Biochemist: The target is ribosome-binding factor A from Alphaproteobacteria: MPVLKLYKDKNIDCKIDLVLIEDYLIKIMNAELNAKFENCQIIWITTEIFKSEYKIYGELLLRKNENRTNLIKNNFLNKIGKKLSKSFSTNIRLRSFSIKDELINAAQIKLGEDDDR

The starting antibody Fv, numbered sequentially along each chain, is: VH: EVQLQESGPSLVKPSQTLSLTCSVTGDDYDWVEYSWIRKFPGNKLEYMGYILEEDFKYYHPSLKSRISITRDTSKNQYYLQLNSVTTEDTATYYCARDNGFYWGQGTSVTVSS VL: DIVLTQSPATLSVTPGDSVSLSCRASQSVGNRFHWYQQKSHESPRLLIKYVSKSASGIPSRFSGSGSGTDFTLSINSVETEDFGMYFCQQALGEPHTFGGGTKLEIK

The two are predicted to dock like this:
């Protein structure tokens, strides 16, 4: 973490390359959320969003960090939300979830990596 | 369409500061990274650094003690300052956007006495 | 720094030939890999972005391929306007780096 999931309706398009947006977002997560570059992940999910005026929906998953105040998080969400809304010409809804470390379990599995250490 | 134009002196004396301006026209989106790239005699390209936001900058490690990249959004310009130049800084300087997806025309700078 | 090694340094061809230009990275660069053309007295021009995606206005005879550390720019049926320098770039690792270039010239 951080992990930003961006659900985009299949009929919404943007003339800017998504990779440029991804690279920009990771740099801003580092600067404003104090996140390490290697821990940031942006996931684009193209799907159908029925009967909603918000044709982009985003979820930002964070580890709880006492130095990362609600003001910092809200300023970040508003900043990226305005930029995404303009670039995709649509309404956007963003939420962040701060999760205590004791509530997080994880596994990382690398295909083809063996136990030869 | 994005257009970039460099301006500044073509001749700078050793130990002085090289100051260049990039003027941008046609920019219509918010995910912009501005950079300076230089081409040495012999066709070697060097990525000097970028500015993403006023407070977020990256500089090539070999230049970080003497380089500054700044931006004036009201004028739609960004700037390169390179302090304490030597003859090894003689190059064609390009301003660029989005990792070099857009390039200026370039400006030739000679550092000599 | 991630080193990009382009080969050959010079490639002499006749118009109508098909050619391939090679670029090898010292470590994996993912899809943050791009190709540029620079003709005499001009600025570099983006040809191929993200390994294989053509930039706007680029003729279909230009194509890119590769993955990991090995990348190729292909030109099917070289035209006289294609002669000049070709540079590869990686934009994953900082500093972003360029290859030394391949000169495409008339035989």
């Amino acid at each position: 973490m951080p992990v930003l999931k961006l659900y985009k309706d299949k009929n919404i398009d943007c003339k800017i390359d998504l990779v440029l947006i991804e690279d920009y977002l990771i740099k801003i997560m580092n600067a404003e959320l104090n996140a390490k570059f290697e821990n940031c992940q942006i996931i684009w999910i193209t799907t159908e969003i029925f009967k909603s005026e918000y044709k982009i929906y985003g979820e930002l998953l964070l580890r709880k960090n006492e130095n990362r105040t609600n003001l910092i998080k809200n300023n970040f969400l508003n900043k990226i939300g305005k930029k995404l809304s303009k670039s995709f010409s649509t309404n956007i809804r963003l939420r962040s979830f701060s999760i205590k470390d004791e509530l997080i379990n994880a596994a990382q599995i690398k295909l083809g990596e063996d136990d030869d250490r | 369409e994005v257009q970039l134009q460099e301006s500044g002196p073509s001749l700078v004396k050793p130990s002085q500061t090289l100051s260049l301006t990039c003027s941008v026209t046609g920019d219509d989106y918010d995910w912009v990274e501005y950079s300076w790239i230089r081409k040495f005699p012999g066709n070697k390209l060097e990525y000097m650094g970028y500015i993403l936001e006023e407070d977020f900058k990256y500089y090539h490690p070999s230049l970080k003690s003497r380089i500054s990249i700044t931006r004036d959004t009201s004028k739609n310009q960004y700037y390169l300052q390179l302090n304490s130049v030597t003859t090894e800084d003689t190059a064609t300087y390009y301003c660029a956007r989005d990792n070099g997806f857009y390039w200026g025309q370039g400006t030739s700078v000679t550092v000599s006495s | 720094d991630i080193v990009l090694t382009q080969s050959p340094a010079t490639l002499s061809v006749t118009p109508g030939d098909s050619v391939s230009l090679s670029c090898r990275a010292s470590q994996s660069v993912g899809n943050r890999f791009h190709w540029y053309q620079q003709k005499s007295h001009e600025s570099p021009r983006l040809l191929i972005k993200y390994v294989s995606k053509s930039a706007s206005g680029i003729p279909s005879r230009f194509s890119g391929s590769g993955s990991g550390t090995d990348f190729t720019l292909s030109i099917n049926s070289v035209e006289t306007e294609d002669f000049g320098m070709y540079f590869c770039q990686q934009a994953l690792g900082e500093p972003h780096t360029f290859g030394g270039g391949t000169k495409l010239e008339i035989k």

Structural biologist: All structures and binding effects here are computed, and none has been checked by experiment.

Biochemist: The first trial swaps heavy-chain valine 32 to threonine and glutamate 53 to glutamine. What happens?

Structural biologist: The pair is predicted to strengthen binding. Position 32, in CDR-H1, only grazes target Tyr24 either way. In CDR-H2, Glu53 also grazed Tyr24, whereas Gln53 makes a backbone hydrogen bond with it. That bond may explain the gain, though the swaps came together. Both carry forward.

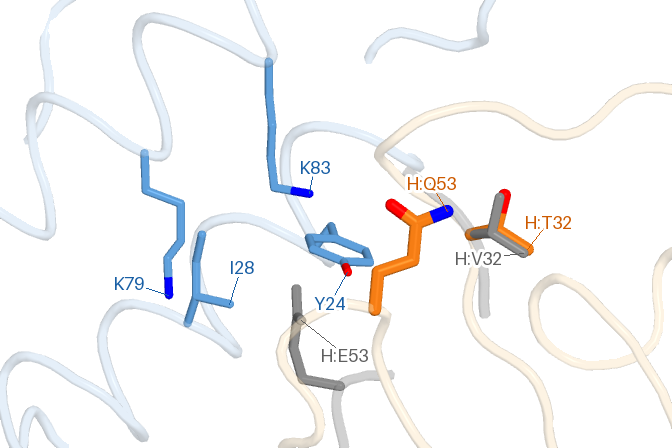
Heavy-chain valine 32 to threonine and glutamate 53 to glutamine near target Tyr24 and Lys83, with old side chains gray, new ones orange and target residues blue. Throughout, dashed lines are the polar contacts of just the one model drawn; a bond that most other predictions lack is treated as absent in the text.

Biochemist: What about heavy-chain leucine 52 to isoleucine with light-chain tyrosine 50 to proline?

Structural biologist: That is expected to be a much weaker binder than the best design so far. Leu52 packed against target Tyr24 and Lys27, and light-chain Tyr50, in CDR-L2, against Asp17 and Val19. The variant cannot be placed reliably, so its contacts offer no explanation.

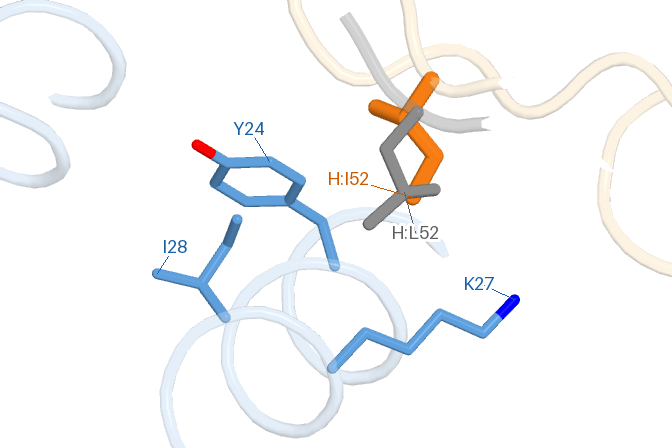
Heavy-chain leucine 52 to isoleucine, with target Tyr24, Lys27 and Ile28.

Biochemist: And heavy-chain phenylalanine 101 to tryptophan, in CDR-H3?

Structural biologist: The calculation disfavors it. Either ring rests on target Leu20, but heavy-chain Asp98 loses its contact with that leucine. The larger ring may crowd its neighbor.

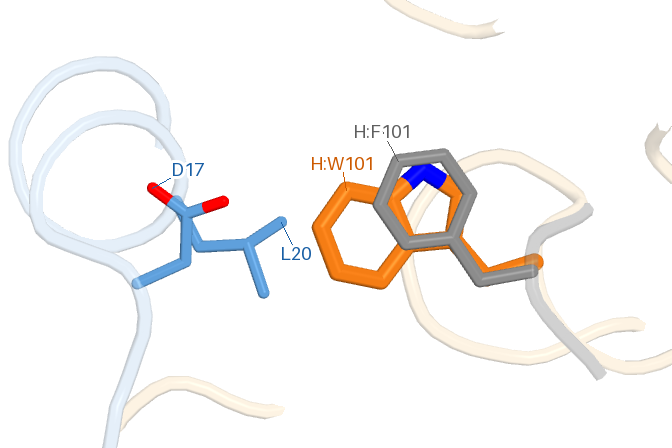
Heavy-chain phenylalanine 101 to tryptophan, with target Asp17 and Leu20.

Biochemist: How do heavy-chain tyrosine 29 to leucine and leucine 52 to phenylalanine fare?

Structural biologist: They are expected to reduce affinity. Leu29 keeps the contact with target Ile16, and Phe52 adds Ile28 to Tyr24 and Lys27. However, heavy-chain Gln53 and Glu54 both lose their hydrogen bonds to Tyr24, which may cost more than the extra packing returns.

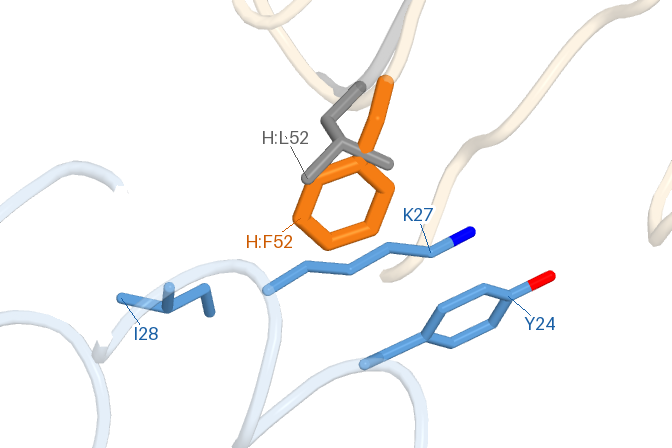
Heavy-chain leucine 52 to phenylalanine, with target Tyr24, Lys27 and Ile28.

Biochemist: Suppose we swap heavy-chain threonine 32 to valine and light-chain tyrosine 50 to valine?

Structural biologist: Predicted binding is about unchanged, and neither swap is kept. Heavy-chain position 32 still just brushes target Tyr24. Light-chain Val50 holds Val19 but gives up Asp17, which light-chain Lys49 now packs against. Neither the threonine nor this tyrosine seems essential.

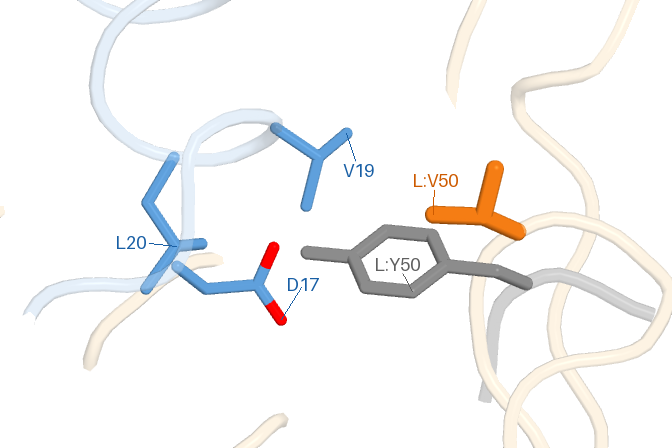
Light-chain tyrosine 50 to valine, with target Asp17, Val19 and Leu20.

Biochemist: What does heavy-chain phenylalanine 56 to aspartate do?

Structural biologist: It is superior by the score and joins the best design so far. Phe56, in CDR-H2, lay against target Ala31. Asp56 contacts both Ala31 and Glu32, while heavy-chain Leu52 gains Ile28 and Glu54 packs on Lys83. Two nearby negative charges should repel, so I suspect the benefit comes from a smaller side chain letting the loop settle.

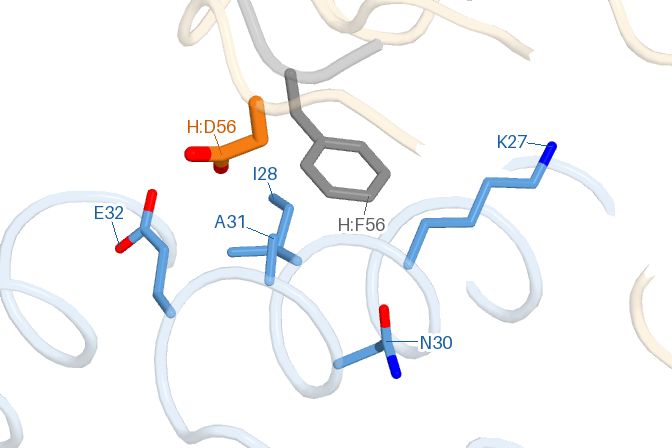
Heavy-chain phenylalanine 56 to aspartate, with target Ile28, Ala31 and Glu32.

Biochemist: And heavy-chain tyrosine 29 to methionine?

Structural biologist: This swap is predicted to weaken binding. Tyr29 packed on target Ile16, but Met29 finds no lasting contact. Heavy-chain Asp30 also loses a backbone hydrogen bond with Lys83 and its packing on Lys86. The ring may help position CDR-H1.

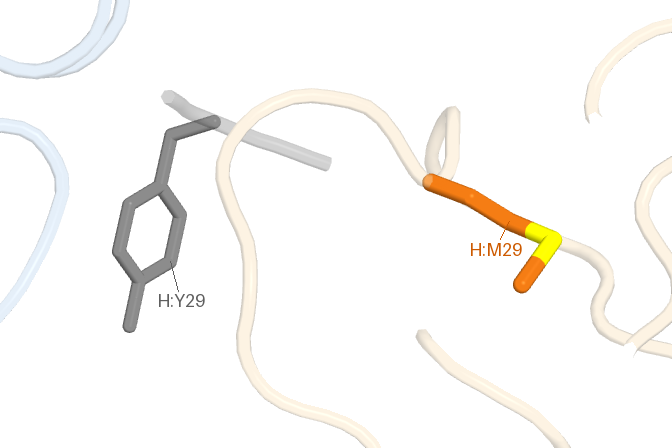
Heavy-chain tyrosine 29 to methionine, with the old binder overlaid on the new pose and no target residue near enough to draw.

Biochemist: Take heavy-chain leucine 52 to tryptophan together with light-chain tyrosine 50 to tryptophan.

Structural biologist: The calculation strongly disfavors them. Leu52 sat against target Tyr24, Lys27 and Ile28, and light-chain Tyr50 against Val19. No trustworthy pose emerges with the tryptophans, so crowding is only a guess.

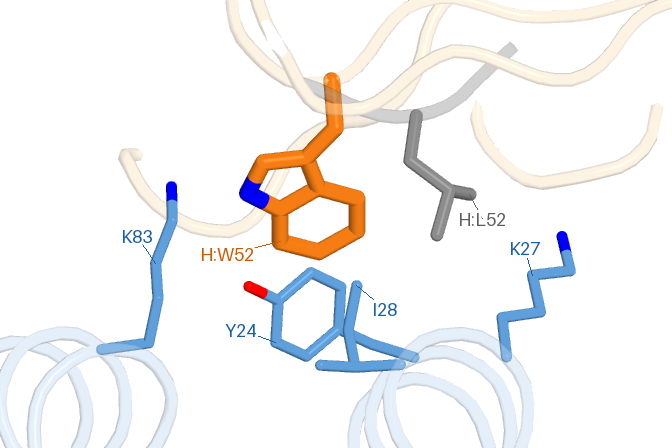
Heavy-chain leucine 52 to tryptophan, with target Tyr24, Lys27, Ile28 and Lys83.

Biochemist: What of heavy-chain asparagine 99 to tryptophan with light-chain tyrosine 50 to isoleucine?

Structural biologist: They are expected to reduce affinity sharply. Asn99, in CDR-H3, hydrogen-bonded to target Lys27. Trp99 instead packs on Asp23 and Lys27, and heavy-chain Glu33 loses its salt bridge to that lysine. Light-chain Ile50 retains Val19. A bulky ring among charged groups is the likelier culprit, though it is not tested alone.

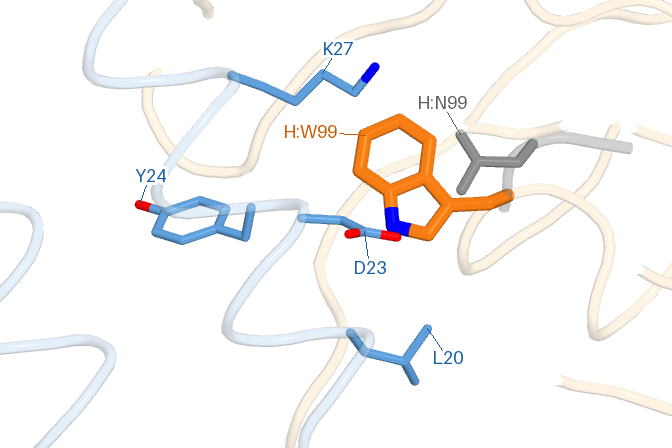
Heavy-chain asparagine 99 to tryptophan, with target Asp23, Tyr24 and Lys27.

Biochemist: And heavy-chain aspartate 56 to tyrosine with light-chain arginine 32 to serine?

Structural biologist: The result is far inferior by the score. Tyr56 keeps target Ala31 but loses Glu32. Light-chain Arg32, in CDR-L1, packed on Val19 and formed salt bridges with Glu22 and Asp23, and serine does none of this. Leaving that acidic patch unpaired probably hurts, and the returning ring at heavy-chain 56 may too.

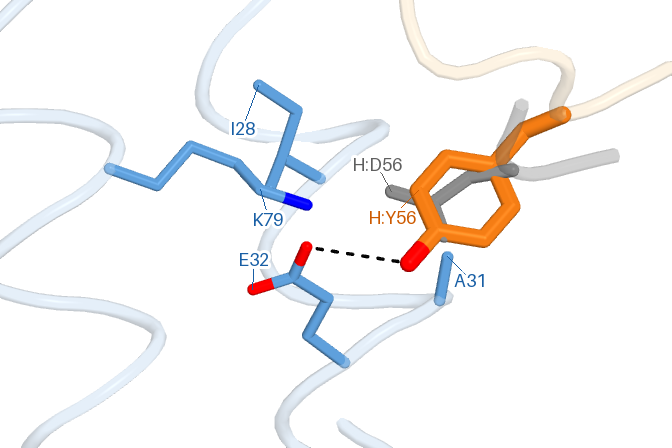
Heavy-chain aspartate 56 to tyrosine, with target Ile28, Ala31 and Glu32.

Biochemist: How about heavy-chain tryptophan 31 to valine?

Structural biologist: That is predicted to weaken binding greatly. Trp31, in CDR-H1, nestles among target Ile16, Ile21, Tyr24, Leu25, Lys83 and Leu84, and hydrogen-bonds to Ser87. Val31 manages only a backbone hydrogen bond with Lys83. Heavy-chain Asp30 picks up new contacts, but these apparently cannot replace a large ring filling a mostly hydrophobic pocket.

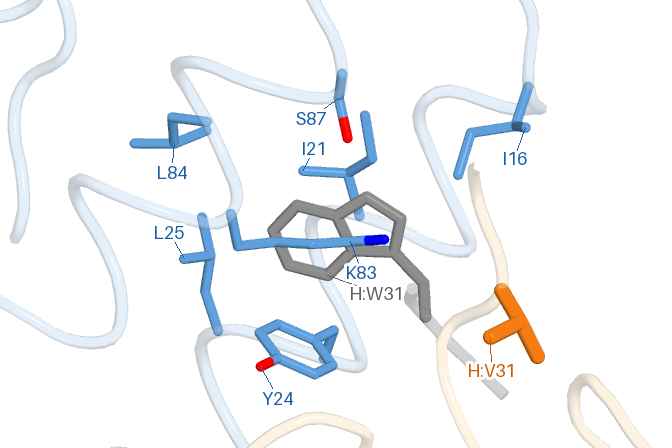
Heavy-chain tryptophan 31 to valine, with target Ile16, Ile21, Tyr24, Leu25, Lys83, Leu84 and Ser87.

Biochemist: What follows from light-chain arginine 32 to threonine and glutamate 94 to tyrosine?

Structural biologist: This design is expected to be a far weaker binder, and its pose is too uncertain to read. Glu94, in CDR-L3, had packed on target Phe37. Removing the arginine's salt bridges to Glu22 and Asp23 is a plausible cause, but the swaps cannot be separated.

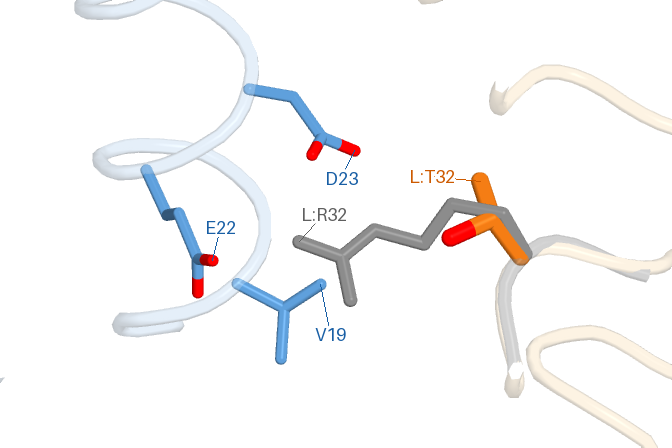
Light-chain arginine 32 to threonine, overlaid on the earlier design's pose, with target Val19, Glu22 and Asp23.

Biochemist: And heavy-chain tyrosine 50 to glycine?

Structural biologist: It is heavily disfavored by the calculation. This CDR-H2 tyrosine packed on target Lys27, and glycine has no side chain to offer. Heavy-chain Tyr29 also loses Ile16, and Gln53 its bond with Tyr24, suggesting that the gap unsettles the wider interface.

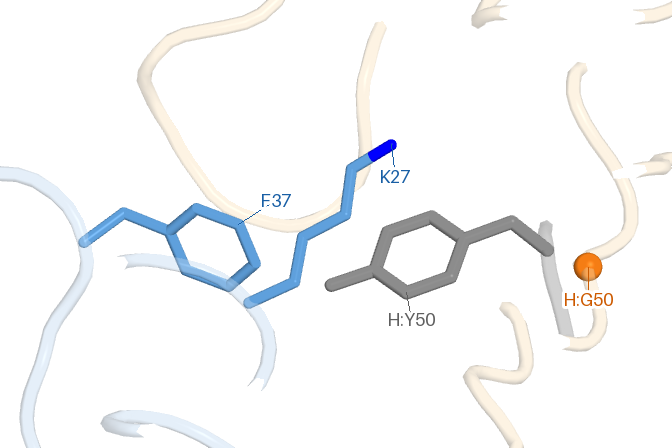
Heavy-chain tyrosine 50 to glycine, with target Lys27 and Phe37.

Biochemist: What about heavy-chain glutamate 33 to isoleucine with light-chain glutamate 94 to glutamine?

Structural biologist: Together they are expected to enhance affinity, and both enter the best design so far. Glu33, in CDR-H1, formed a salt bridge with target Lys27, whereas Ile33 packs on Tyr24 and Lys27. Heavy-chain Asn99 also loses its hydrogen bond to the lysine. Light-chain Gln94 keeps the contact with Phe37. Nonpolar packing on the tyrosine ring and the lysine's carbon chain may outweigh the lost polar bonds, or shedding a charge beside Phe37 may help.

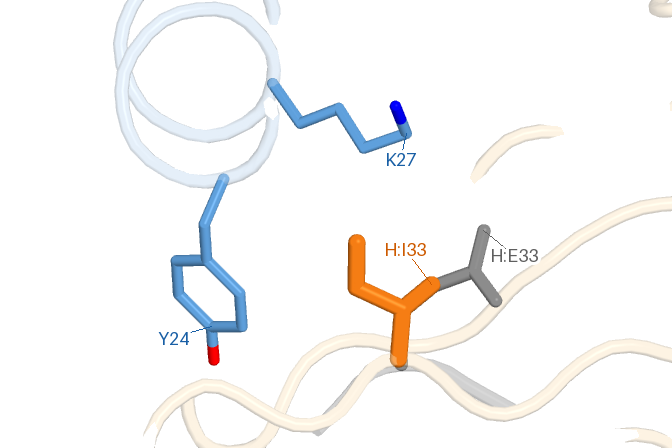
Heavy-chain glutamate 33 to isoleucine, with target Tyr24 and Lys27.

Biochemist: And heavy-chain tyrosine 50 to phenylalanine with glutamine 53 to aspartate?

Structural biologist: That pair is inferior by the score. Phe50 keeps target Lys27 and adds Phe37. Asp53 packs on and hydrogen-bonds to Tyr24 and forms a salt bridge with Lys83, but heavy-chain Glu54 loses those same interactions. The neighboring acids seem to compete for partners.

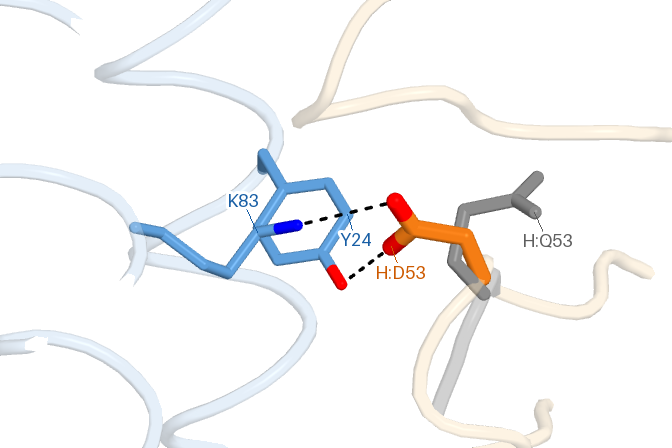
Heavy-chain glutamine 53 to aspartate, with target Tyr24 and Lys83.

Biochemist: How do heavy-chain tryptophan 31 to methionine and light-chain arginine 32 to isoleucine compare?

Structural biologist: They are predicted to weaken binding substantially. Met31 reaches target Ile21, Tyr24, Lys83 and Leu84, but misses Ile16, Leu25 and the hydrogen bond to Ser87. Light-chain Ile32 only skims Val19 and cannot pair with Glu22 or Asp23. Both losses probably matter.

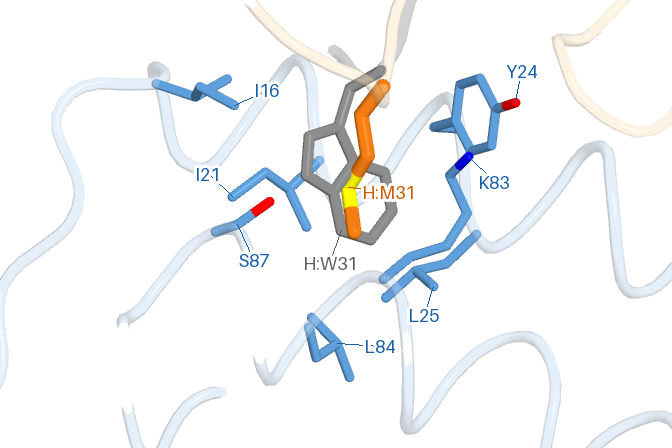
Heavy-chain tryptophan 31 to methionine, with target Ile16, Ile21, Tyr24, Leu25, Lys83, Leu84 and Ser87.

Biochemist: And heavy-chain tyrosine 50 to glutamate with aspartate 56 to serine?

Structural biologist: The calculation finds little difference, so neither is adopted. Glu50 trades packing on target Lys27 for a salt bridge with it. Ser56 escapes the like charge of Glu32 but hardly reaches Ala31, and heavy-chain Leu52 loses Ile28. Gains and losses may cancel.

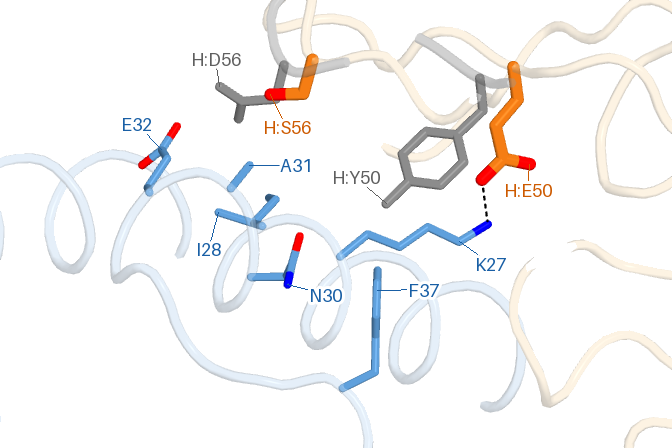
Heavy-chain tyrosine 50 to glutamate and aspartate 56 to serine, with target Lys27, Ala31, Glu32 and Phe37.

Biochemist: Which design is best overall?

Structural biologist: The one with heavy-chain Thr32, Ile33, Gln53 and Asp56 and light-chain Gln94. It is expected to be a much stronger binder than the start, and its interface is modeled with confidence. Its sequence is: VH: EVQLQESGPSLVKPSQTLSLTCSVTGDDYDWTIYSWIRKFPGNKLEYMGYILQEDDKYYHPSLKSRISITRDTSKNQYYLQLNSVTTEDTATYYCARDNGFYWGQGTSVTVSS VL: DIVLTQSPATLSVTPGDSVSLSCRASQSVGNRFHWYQQKSHESPRLLIKYVSKSASGIPSRFSGSGSGTDFTLSINSVETEDFGMYFCQQALGQPHTFGGGTKLEIK

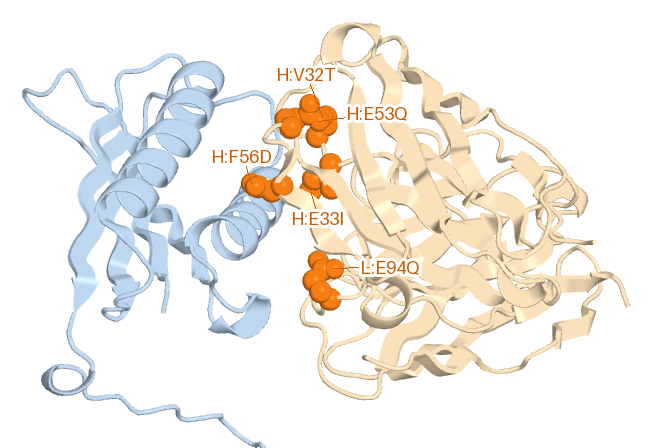
The final complex, with the target pale blue, the binder pale orange and side chains that differ from the start as orange spheres.

Biochemist: So what does this target want from a binder?

Structural biologist: The predictions favor tryptophan at heavy-chain 31, filling the pocket lined by target Ile21, Tyr24, Leu25 and Leu84 and bonding to Ser87. They also favor arginine at light-chain 32, facing Glu22 and Asp23, although every replacement there came with another swap.

Along the target helix bearing Tyr24, Lys27 and Ile28, they favor midsized hydrophobic side chains at heavy-chain 33 and 52, with neutral Gln53 beside Glu54, which pairs with Lys83. Heavy-chain 50 seems to need a side chain that engages Lys27, by packing or by charge. Small polar residues suit heavy-chain 56, and glutamine at light-chain 94 is compatible with target Phe37.

They argue against shrinking heavy-chain Trp31, removing the side chain at heavy-chain 50, or replacing heavy-chain Tyr29, even though its Ile16 contact passes to heavy-chain Asp30 in the final model. Also avoid a second acid at heavy-chain 53 and added bulk at heavy-chain 52, 99 or 101, bearing in mind that of these only 101 is changed on its own.